# Designing a minibinder against a peptidyl-prolyl cis-trans isomerase

A methionine on a strand of this peptidyl-prolyl cis-trans isomerase offers a binder both a backbone to pair with and a nonpolar side chain to cover. The starting design, a 63-residue minibinder, lays a short strand beside it and rests three helices on the neighbouring surface.

Target sequence: MSQVKANDTVKVHYTGKLKANGQVFDTSAEREPLEAQLGQGALIPGFEKGLVDMKVNEKKTIEIPKEEAYGEVMKELFHKVPKDQLPGEIKPEVGMGLMAQNPDGTERQLRVAQVEDDHIIVDANHPLAGQDLVFELEVVGIN

Starting binder: SRRYYYVQHKIAAVLALVSAAESGRRFTREDLDRAERALREQGIDPELVRAFRARFERELARQ

Predicted structure:
């Protein structure tokens, strides 16, 4: 009976929830299973660790501490943006999503954390930074 | 709907490093040095800069 090993390619269904309140933040339930090779750094460490030794058709619920997911909220990722540097059609509100585009074409999602008279504070942390996670897993294939 | 604006270059090196690490893309010690310098030039608390450096040194070692 084959089990997931390091460097295997795995097909897995998952549902991810915040540990604190059970809110689902992502699921594969209505999509194809996630197909990923372990050992490539593409998965958060806790997710990859949870897959090792699972068998095809095995279901498993794991808890992933933030240190093995997206880490703590980083204060250095809050950035002050003068309002005169925003496109004129933007009326910033707390919680609003923005996309930052670097000169090299890469993009990163930002959220408006605070609005003040002449500037806003944007938060560039991953949305799941600071969160312990729960994943419900089902391995459906190992290659 | 999404809105776009250009990130001021003051922290672009930091955002690029963090984005690479999050998506499993490789980054170099030079990338980390640039990000750390950007944080110091912005006057970020040295203790936070040290914690940032230590965290991403561990990520670098895993590559």
């Amino acid at each position: 009976m084959s089990q997931v090993k390091a460097n295997d390619t795995v097909k897995v269904h998952y549902t991810g929830k915040l540990k604190a309140n059970g809110q689902v933040f992502d699921t594969s339930a209505e999509r194809e299973p996630l197909e990923a090779q372990l050992g490539q750094g593409a998965l958060i460490p806790g997710f990859e660790k949870g897959l090792v030794d699972m068998k095809v058709n095995e279901k498993k619920t794991i808890e992933i501490p933030k240190e093995e997911a997206y880490g703590e909220v980083m204060k250095e990722l809050f950035h002050k943006v003068p309002k005169d540097q925003l496109p004129g059609e933007i009326k910033p509100e707390v919680g609003m999503g923005l996309m930052a585009q670097n000169p090299d074409g890469t993009e990163r999602q930002l959220r408006v954390a605070q609005v003040e008279d002449d500037h806003i504070i944007v938060d560039a942390n991953h949305p799941l930074a600071g969160q312990d996670l729960v994943f419900e897993l089902e391995v459906v294939g190992i290659n | 709907s999404r809105r776009y604006y250009y990130v001021q270059h003051k922290i672009a090196a930091v955002l690029a490093l963090v984005s690479a690490a999050e998506s499993g893309r490789r980054f170099t010690r030079e990338d980390l040095d640039r990000a750390e310098r950007a944080l110091r030039e912005q006057g970020i608390d040295p203790e936070l800069v040290r914690a940032f450096r230590a965290r991403f040194e561990r990520e670098l070692a895993r590559q």

All structures and effects on binding here come from a predictive model's assessment of the interface, not from experiment. Each round alters the current lead, the best design so far. Residues belong to the binder unless marked as the target's.

## The helix contacts and the paired strand

What happens with p.Arg2His, p.Glu22Gln and p.Arg55Ala together?

Predicted affinity decreases sharply. In the starting design, Glu22 on the first helix forms a salt bridge with target Arg108 and touches target His126, while Arg2 and Arg55 meet target Met99 and Met74, respectively. Neutral glutamine cannot keep the charge pair, but the variant has no reliable placement, and any of the changes could be responsible.

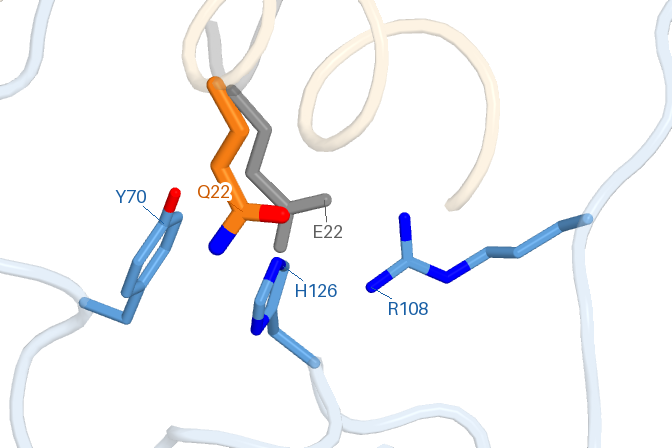
The p.Glu22Gln change is overlaid on the earlier pose, with the old side chain gray, the new one orange and target Tyr70, Arg108 and His126 blue. Each close-up shows one of several predicted models, with close polar atoms joined by dashes; the discussion ignores those that don't recur across predictions.

How does p.Glu22Gln fare alongside p.Ala12Phe?

This variant is far less likely to bind, by the model, which cannot place it with confidence. Losing the salt bridge again adds to the suspicion that it matters. However, Ala12 only grazes target Asn102, and a bulky ring there may bring its own problem.

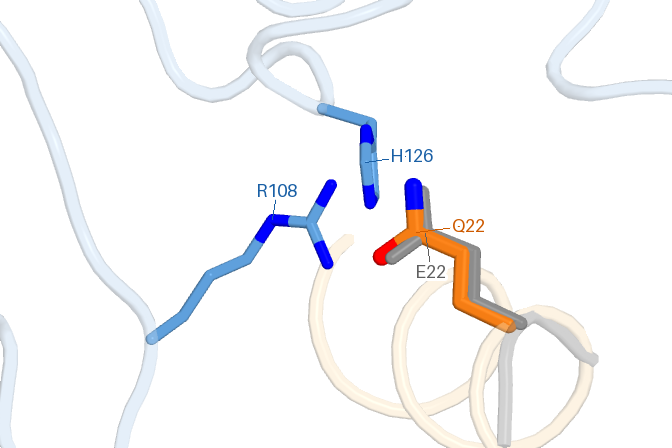
The p.Glu22Gln change is overlaid on the earlier pose beside target Arg108 and His126.

What follows from p.Tyr5Thr, p.Val18Asp and p.Glu22Trp?

Predicted affinity decreases greatly, and the pose becomes uncertain. Tyr5, on the strand, lies among target Val81, Leu86, Leu98 and Leu110, while Val18 meets target Met74 and Leu77. Shrinking one and charging the other probably weakens both nonpolar patches, on top of removing Glu22's charge.

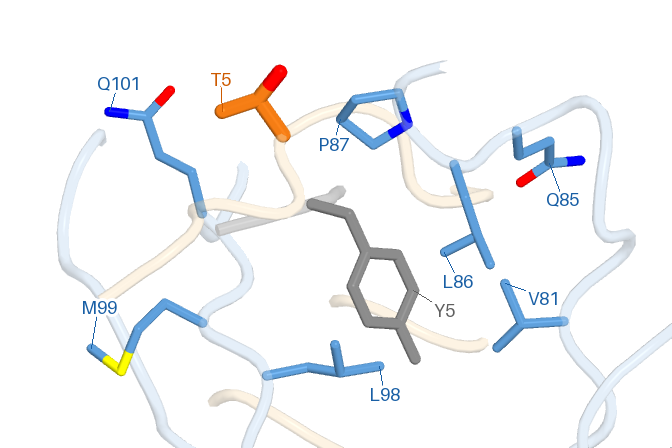
The p.Tyr5Thr change appears among target Val81, Leu86, Leu98 and Met99.

What do p.Arg2Ser, p.Tyr4Gln and p.Gln42Gly do?

By the model, binding becomes much less likely. Arg2 and Tyr4, in the loop before the strand, both cover target Met99, and Tyr4 also reaches target Glu107. Gln42 hardly meets target His79. Uncovering the methionine is a plausible cost, as is glycine loosening the second helix, though no dependable pose is available to check.

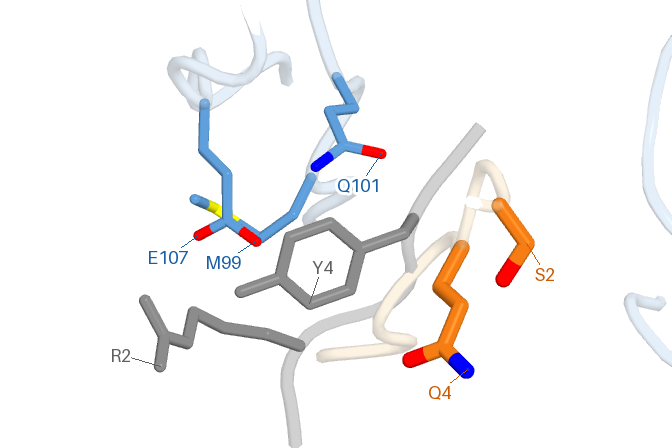
The p.Tyr4Gln and p.Arg2Ser changes appear with target Met99, Gln101 and Glu107.

How does the design respond to p.Tyr5Phe and p.His9Leu?

Predicted affinity increases greatly, and this becomes the current lead. His9 had no stable partner, whereas Leu9 nestles against target His79, Ala100 and Leu110. The binder shifts: Phe5 now meets target Glu89 and Ile90 while keeping its backbone hydrogen bond to target Met99, and Tyr6 gains target Met99 and Glu107 as Arg2 and Arg3 lose contacts. Burying more nonpolar surface may explain the gain, but neither change is tested alone.

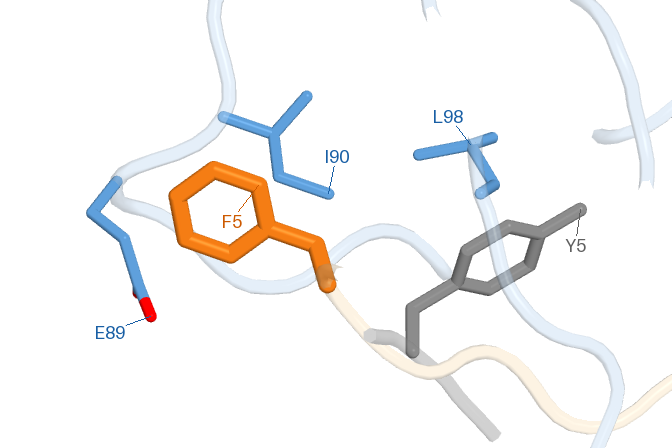
The p.Tyr5Phe change appears with target Glu89, Ile90 and Leu98, the old binder overlaid on the new pose.

## The flanking loops and the helices

What is the effect of p.Arg2Tyr with p.Tyr4Arg?

A large decrease in predicted affinity follows. Tyr4 had spread across target Gly97, Leu98 and Met99 and hydrogen-bonded to target Gln109. Arg4 trades this for a salt bridge with target Glu107, and Val7 loses its backbone bond to target Gln101. Tyr2 picks up target Gly97 and Met99, apparently without making up the loss.

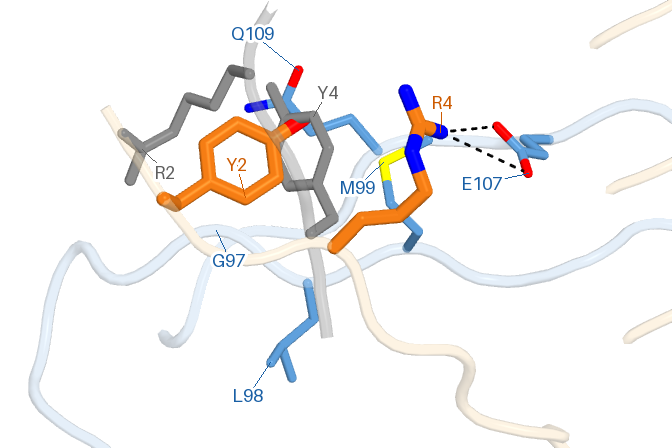
The p.Tyr4Arg and p.Arg2Tyr changes are shown near target Gly97, Met99, Glu107 and Gln109.

What about p.Glu22Leu, p.Leu48Ala and p.Phe56Trp?

The design is far less likely to bind, by the model, and has no trustworthy pose. Leucine cannot form a salt bridge with target Arg108. On the third helix, alanine shortens the side chain that touched target Lys75, and tryptophan enlarges the ring that touched target Met74. Their effects cannot be separated.

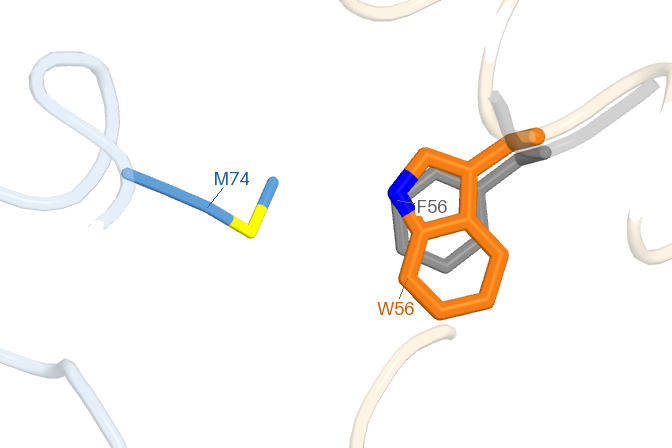
The p.Phe56Trp change is overlaid on the earlier pose beside target Met74.

Where do p.Tyr4Leu, p.Leu9Ser and p.Glu22Leu take the design?

Predicted affinity decreases steeply, leaving the placement unresolved. The changes remove the ring over target Met99, the nonpolar side chain against target Leu110 and the charge facing target Arg108, so several parts of the interface probably weaken at once.

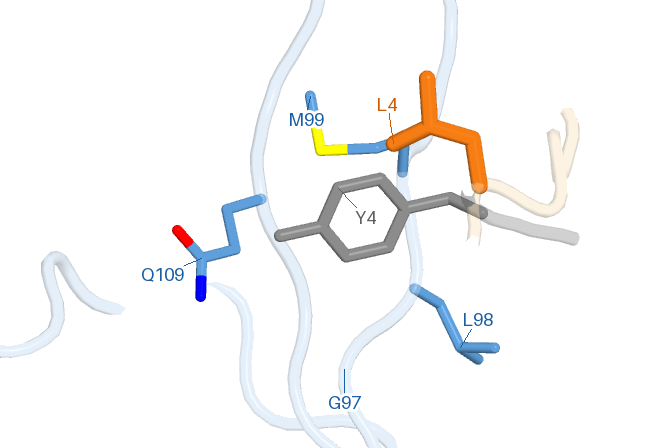
The p.Tyr4Leu change is shown with target Gly97, Leu98, Met99 and Gln109.

## The strand and its surroundings

What comes of p.Val7Leu and p.Leu48Asn?

Predicted affinity decreases. Leu7 keeps the backbone bonds to target Met99 and Gln101 and adds contact with target Leu86. Asn48, though, only skims target Lys75 and Glu76, where leucine had rested against the lysine. That looser contact may outweigh the added one, or the strand may prefer beta-branched valine.

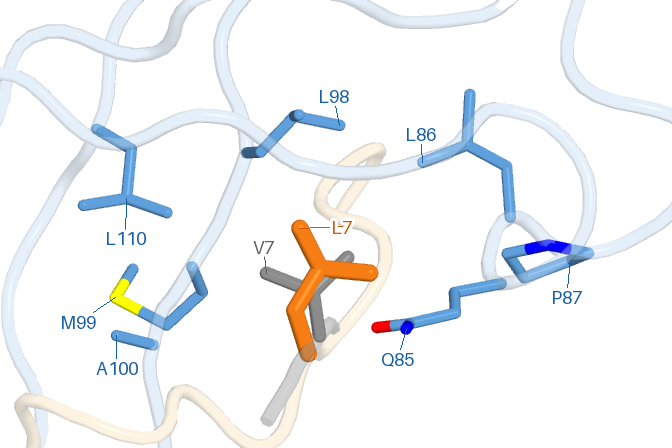
The p.Val7Leu change appears among target Leu86, Leu98, Met99 and Leu110.

How do p.Phe5Tyr, p.Ile11His and p.Leu48Arg compare with the current lead?

They make binding less likely, by the model. Tyr5 touches target Pro87 and Ile90, but His11 loses isoleucine's hold on target His79, and Val7's bond to target Gln101 disappears. Arg48 forms a salt bridge with target Glu76 while sitting near positive target Lys75, so repulsion may offset the attraction. New polar contacts with target Asn102 and Asp104 do not appear to compensate.

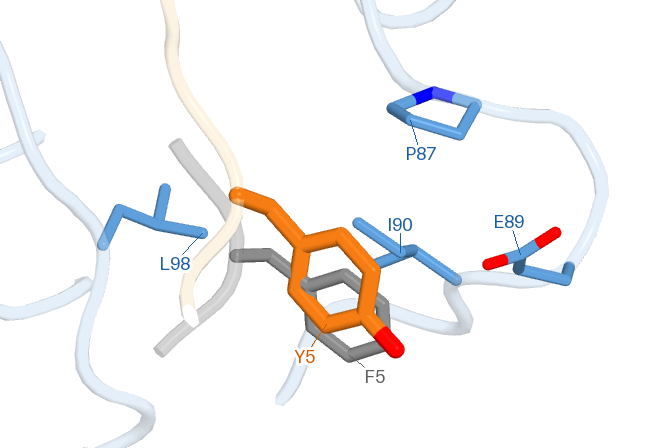
The p.Phe5Tyr change is shown with target Pro87, Glu89, Ile90 and Leu98.

What happens when p.Phe5His accompanies p.Leu15Arg?

Predicted affinity decreases heavily, and no convincing pose emerges. Histidine puts a more polar ring where phenylalanine met target Ile90. Leu15 lay against target Arg108, so arginine there could bring two positive charges together.

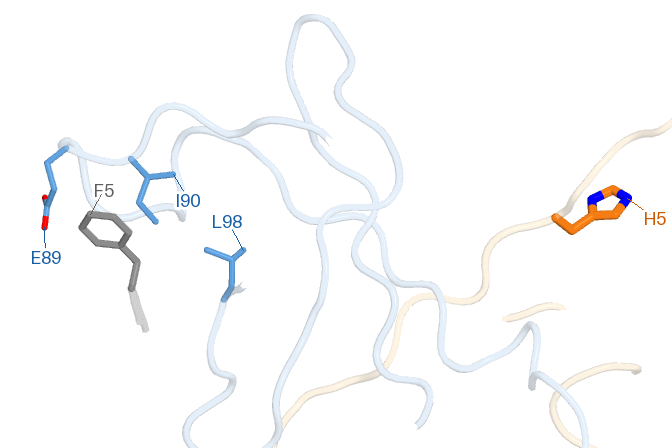
The p.Phe5His change is overlaid on the earlier pose near target Glu89, Ile90 and Leu98.

What results from p.Tyr4Leu and p.Tyr6Asn?

By the model, this design is much less likely to bind. Leu4 retains only target Met99. Tyr6 had covered target Met99, Gln101 and Glu107, hydrogen-bonding to the glutamate, whereas Asn6 merely brushes the glutamine. Val7 also loses its backbone bonds, suggesting that the rings help hold the strands together.

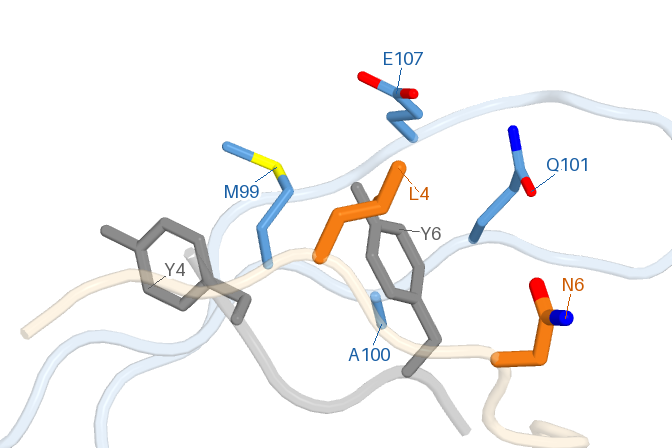
The p.Tyr4Leu and p.Tyr6Asn changes appear with target Met99, Gln101 and Glu107, the old binder overlaid on the new pose.

How do p.Val7Met and p.Ala12Gln fare?

The pair decreases predicted affinity. Met7 reaches target Val81, Leu86 and Leu98 but loses the backbone bond to target Gln101. Gln12 bonds to that residue's backbone instead, giving up alanine's contact with target Asn102, and Leu9 leaves target Ala100. The extra side-chain contacts may come at the expense of strand pairing.

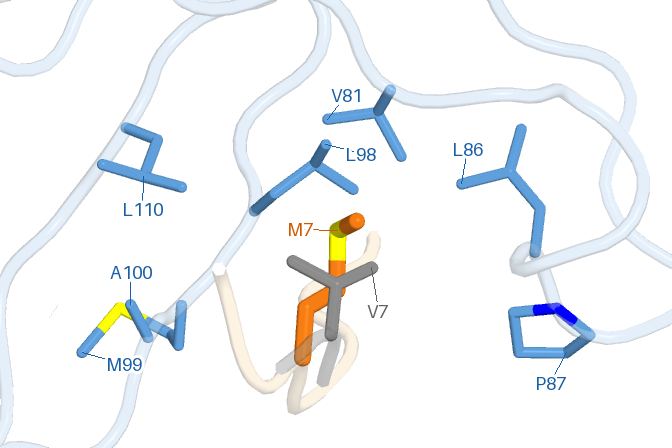
The p.Val7Met change is shown among target Val81, Leu86, Leu98 and Met99.

What do p.Phe5Val and p.Leu48Asp bring?

Predicted affinity is essentially unchanged, and the current lead stays. Val5 fits against target Pro87, Ile90 and Leu98 and keeps its backbone bond, while Asp48 forms a salt bridge with target Lys75. Val7 loses its bond to target Gln101. Position 5 seems able to do without a ring, although a gain at one site could hide a loss at the other.

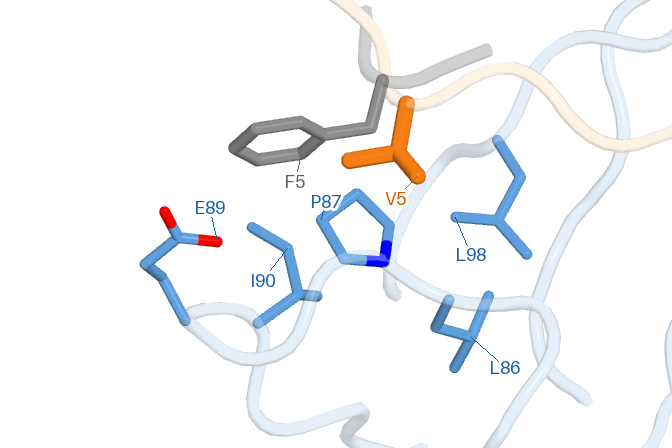
The p.Phe5Val change appears with target Pro87, Glu89, Ile90 and Leu98.

## The helix faces and the nearby loops

What is the effect of p.Ile11Val with p.Ser19Ala?

Binding is far less likely, by the model, and the pose is in doubt. Valine trims the side chain that met target His79, and alanine removes the hydroxyl that bonded to target Arg108. Both changes are chemically small, which suggests that at least one of these positions has little tolerance.

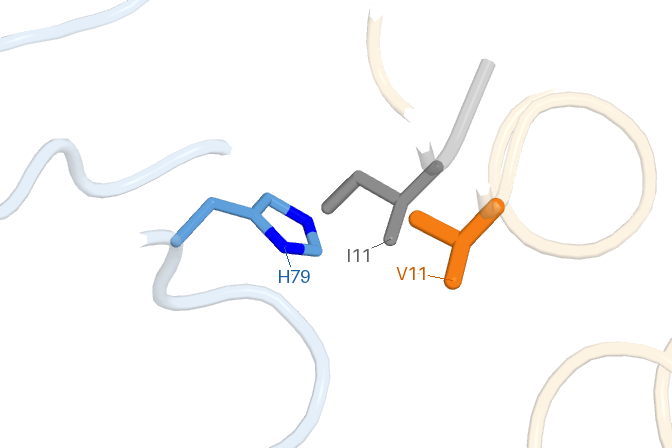
The p.Ile11Val change is shown beside target His79.

What follows from p.Arg2Tyr, p.Ala12Gly and p.Phe52Arg?

Predicted affinity increases, and all three changes pass into the current lead. On the third helix, Arg52 keeps phenylalanine's contacts with target Met74 and Glu76 and adds a salt bridge to the glutamate. Ile44 and Leu48 also gain target Glu76, though Phe56 leaves target Met74. Position 2 still has no lasting partner, and Gly12 only grazes target Asn102 and Pro103. The charge pair is an appealing explanation, but it is not isolated.

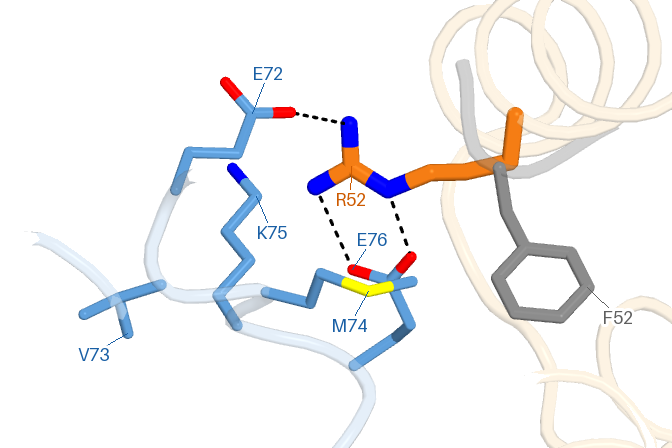
The p.Phe52Arg change appears with target Met74, Lys75 and Glu76.

How does the design respond to p.Arg3Leu and p.Tyr4Glu?

Its predicted affinity decreases sharply. Leu3 reaches target Ile90, where arginine had scarcely met target Gly97, but Glu4 loses tyrosine's contact with target Met99 and finds no steady replacement. A carboxylate probably suits that nonpolar surface poorly, especially with target Glu107 nearby.

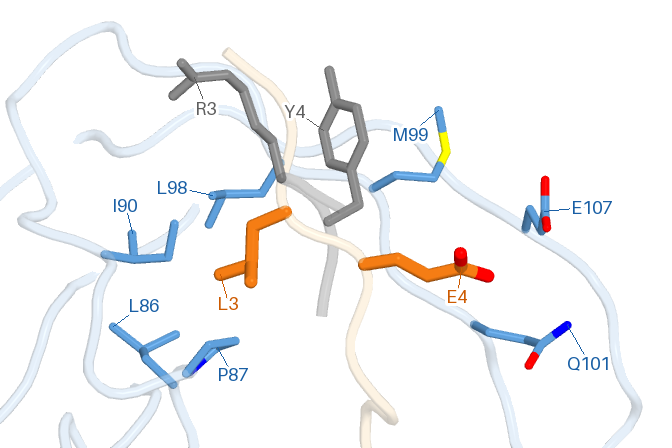
The p.Arg3Leu and p.Tyr4Glu changes appear with target Ile90, Met99 and Glu107, the old binder overlaid on the new pose.

What comes of p.Leu9Phe and p.Gly12Glu?

The variant is much less likely to bind, by the model. Phe9 touches target His79 and Leu110, as leucine did, and Glu12 leans on target Pro103. The binder shifts, however, taking Phe5 off target Ile90 and Tyr6 off target Met99 and Glu107. Added bulk at either position may lever the strand out of place.

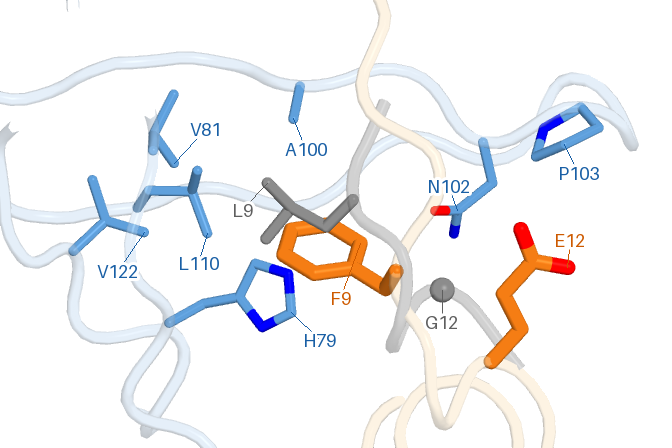
The p.Leu9Phe and p.Gly12Glu changes are shown with target His79, Asn102, Pro103 and Leu110.

## The whole interface

The best design overall carries p.Arg2Tyr, p.Tyr5Phe, p.His9Leu, p.Ala12Gly and p.Phe52Arg. Its interface is confidently modelled, and its predicted affinity is far above that of the start.

Final binder: SYRYFYVQLKIGAVLALVSAAESGRRFTREDLDRAERALREQGIDPELVRARRARFERELARQ

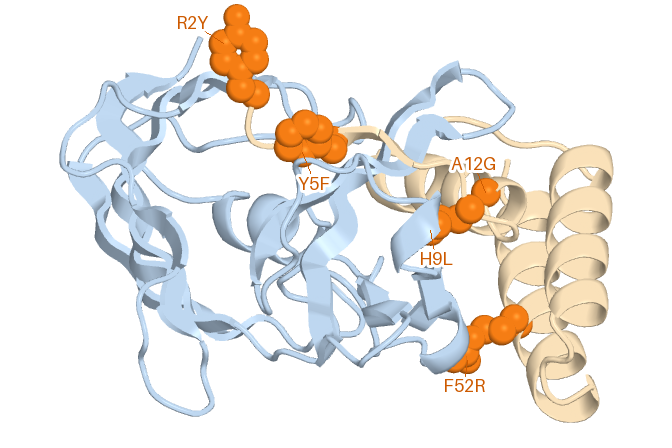
The final complex shows the target in pale blue and the binder in pale orange, with side chains that differ from the start as orange spheres.

What does this target want from a binder?

Every round combines changes, so preferences at single positions remain inferences. The predictions favor a strand whose backbone, at positions 5 and 7, pairs with target Met99 and Gln101, while Tyr4 and Tyr6 cover the methionine. They favor nonpolar side chains of fitting size: phenylalanine or perhaps valine at 5, valine at 7, leucine at 9 and isoleucine at 11, with a small residue at 12.

On the helices, they favor surrounding target Arg108 with nonpolar Leu15, hydrogen-bonding Ser19 and negative Glu22, keeping Val18 against target Leu77, and offering Arg52 to target Glu76. They weigh against removing the rings at 4 and 6, neutralizing 22, putting small polar residues at 5 or 9, and adding bulk at 7, 9 or 12. New contacts seem to be worth little when they disturb the strand pairing.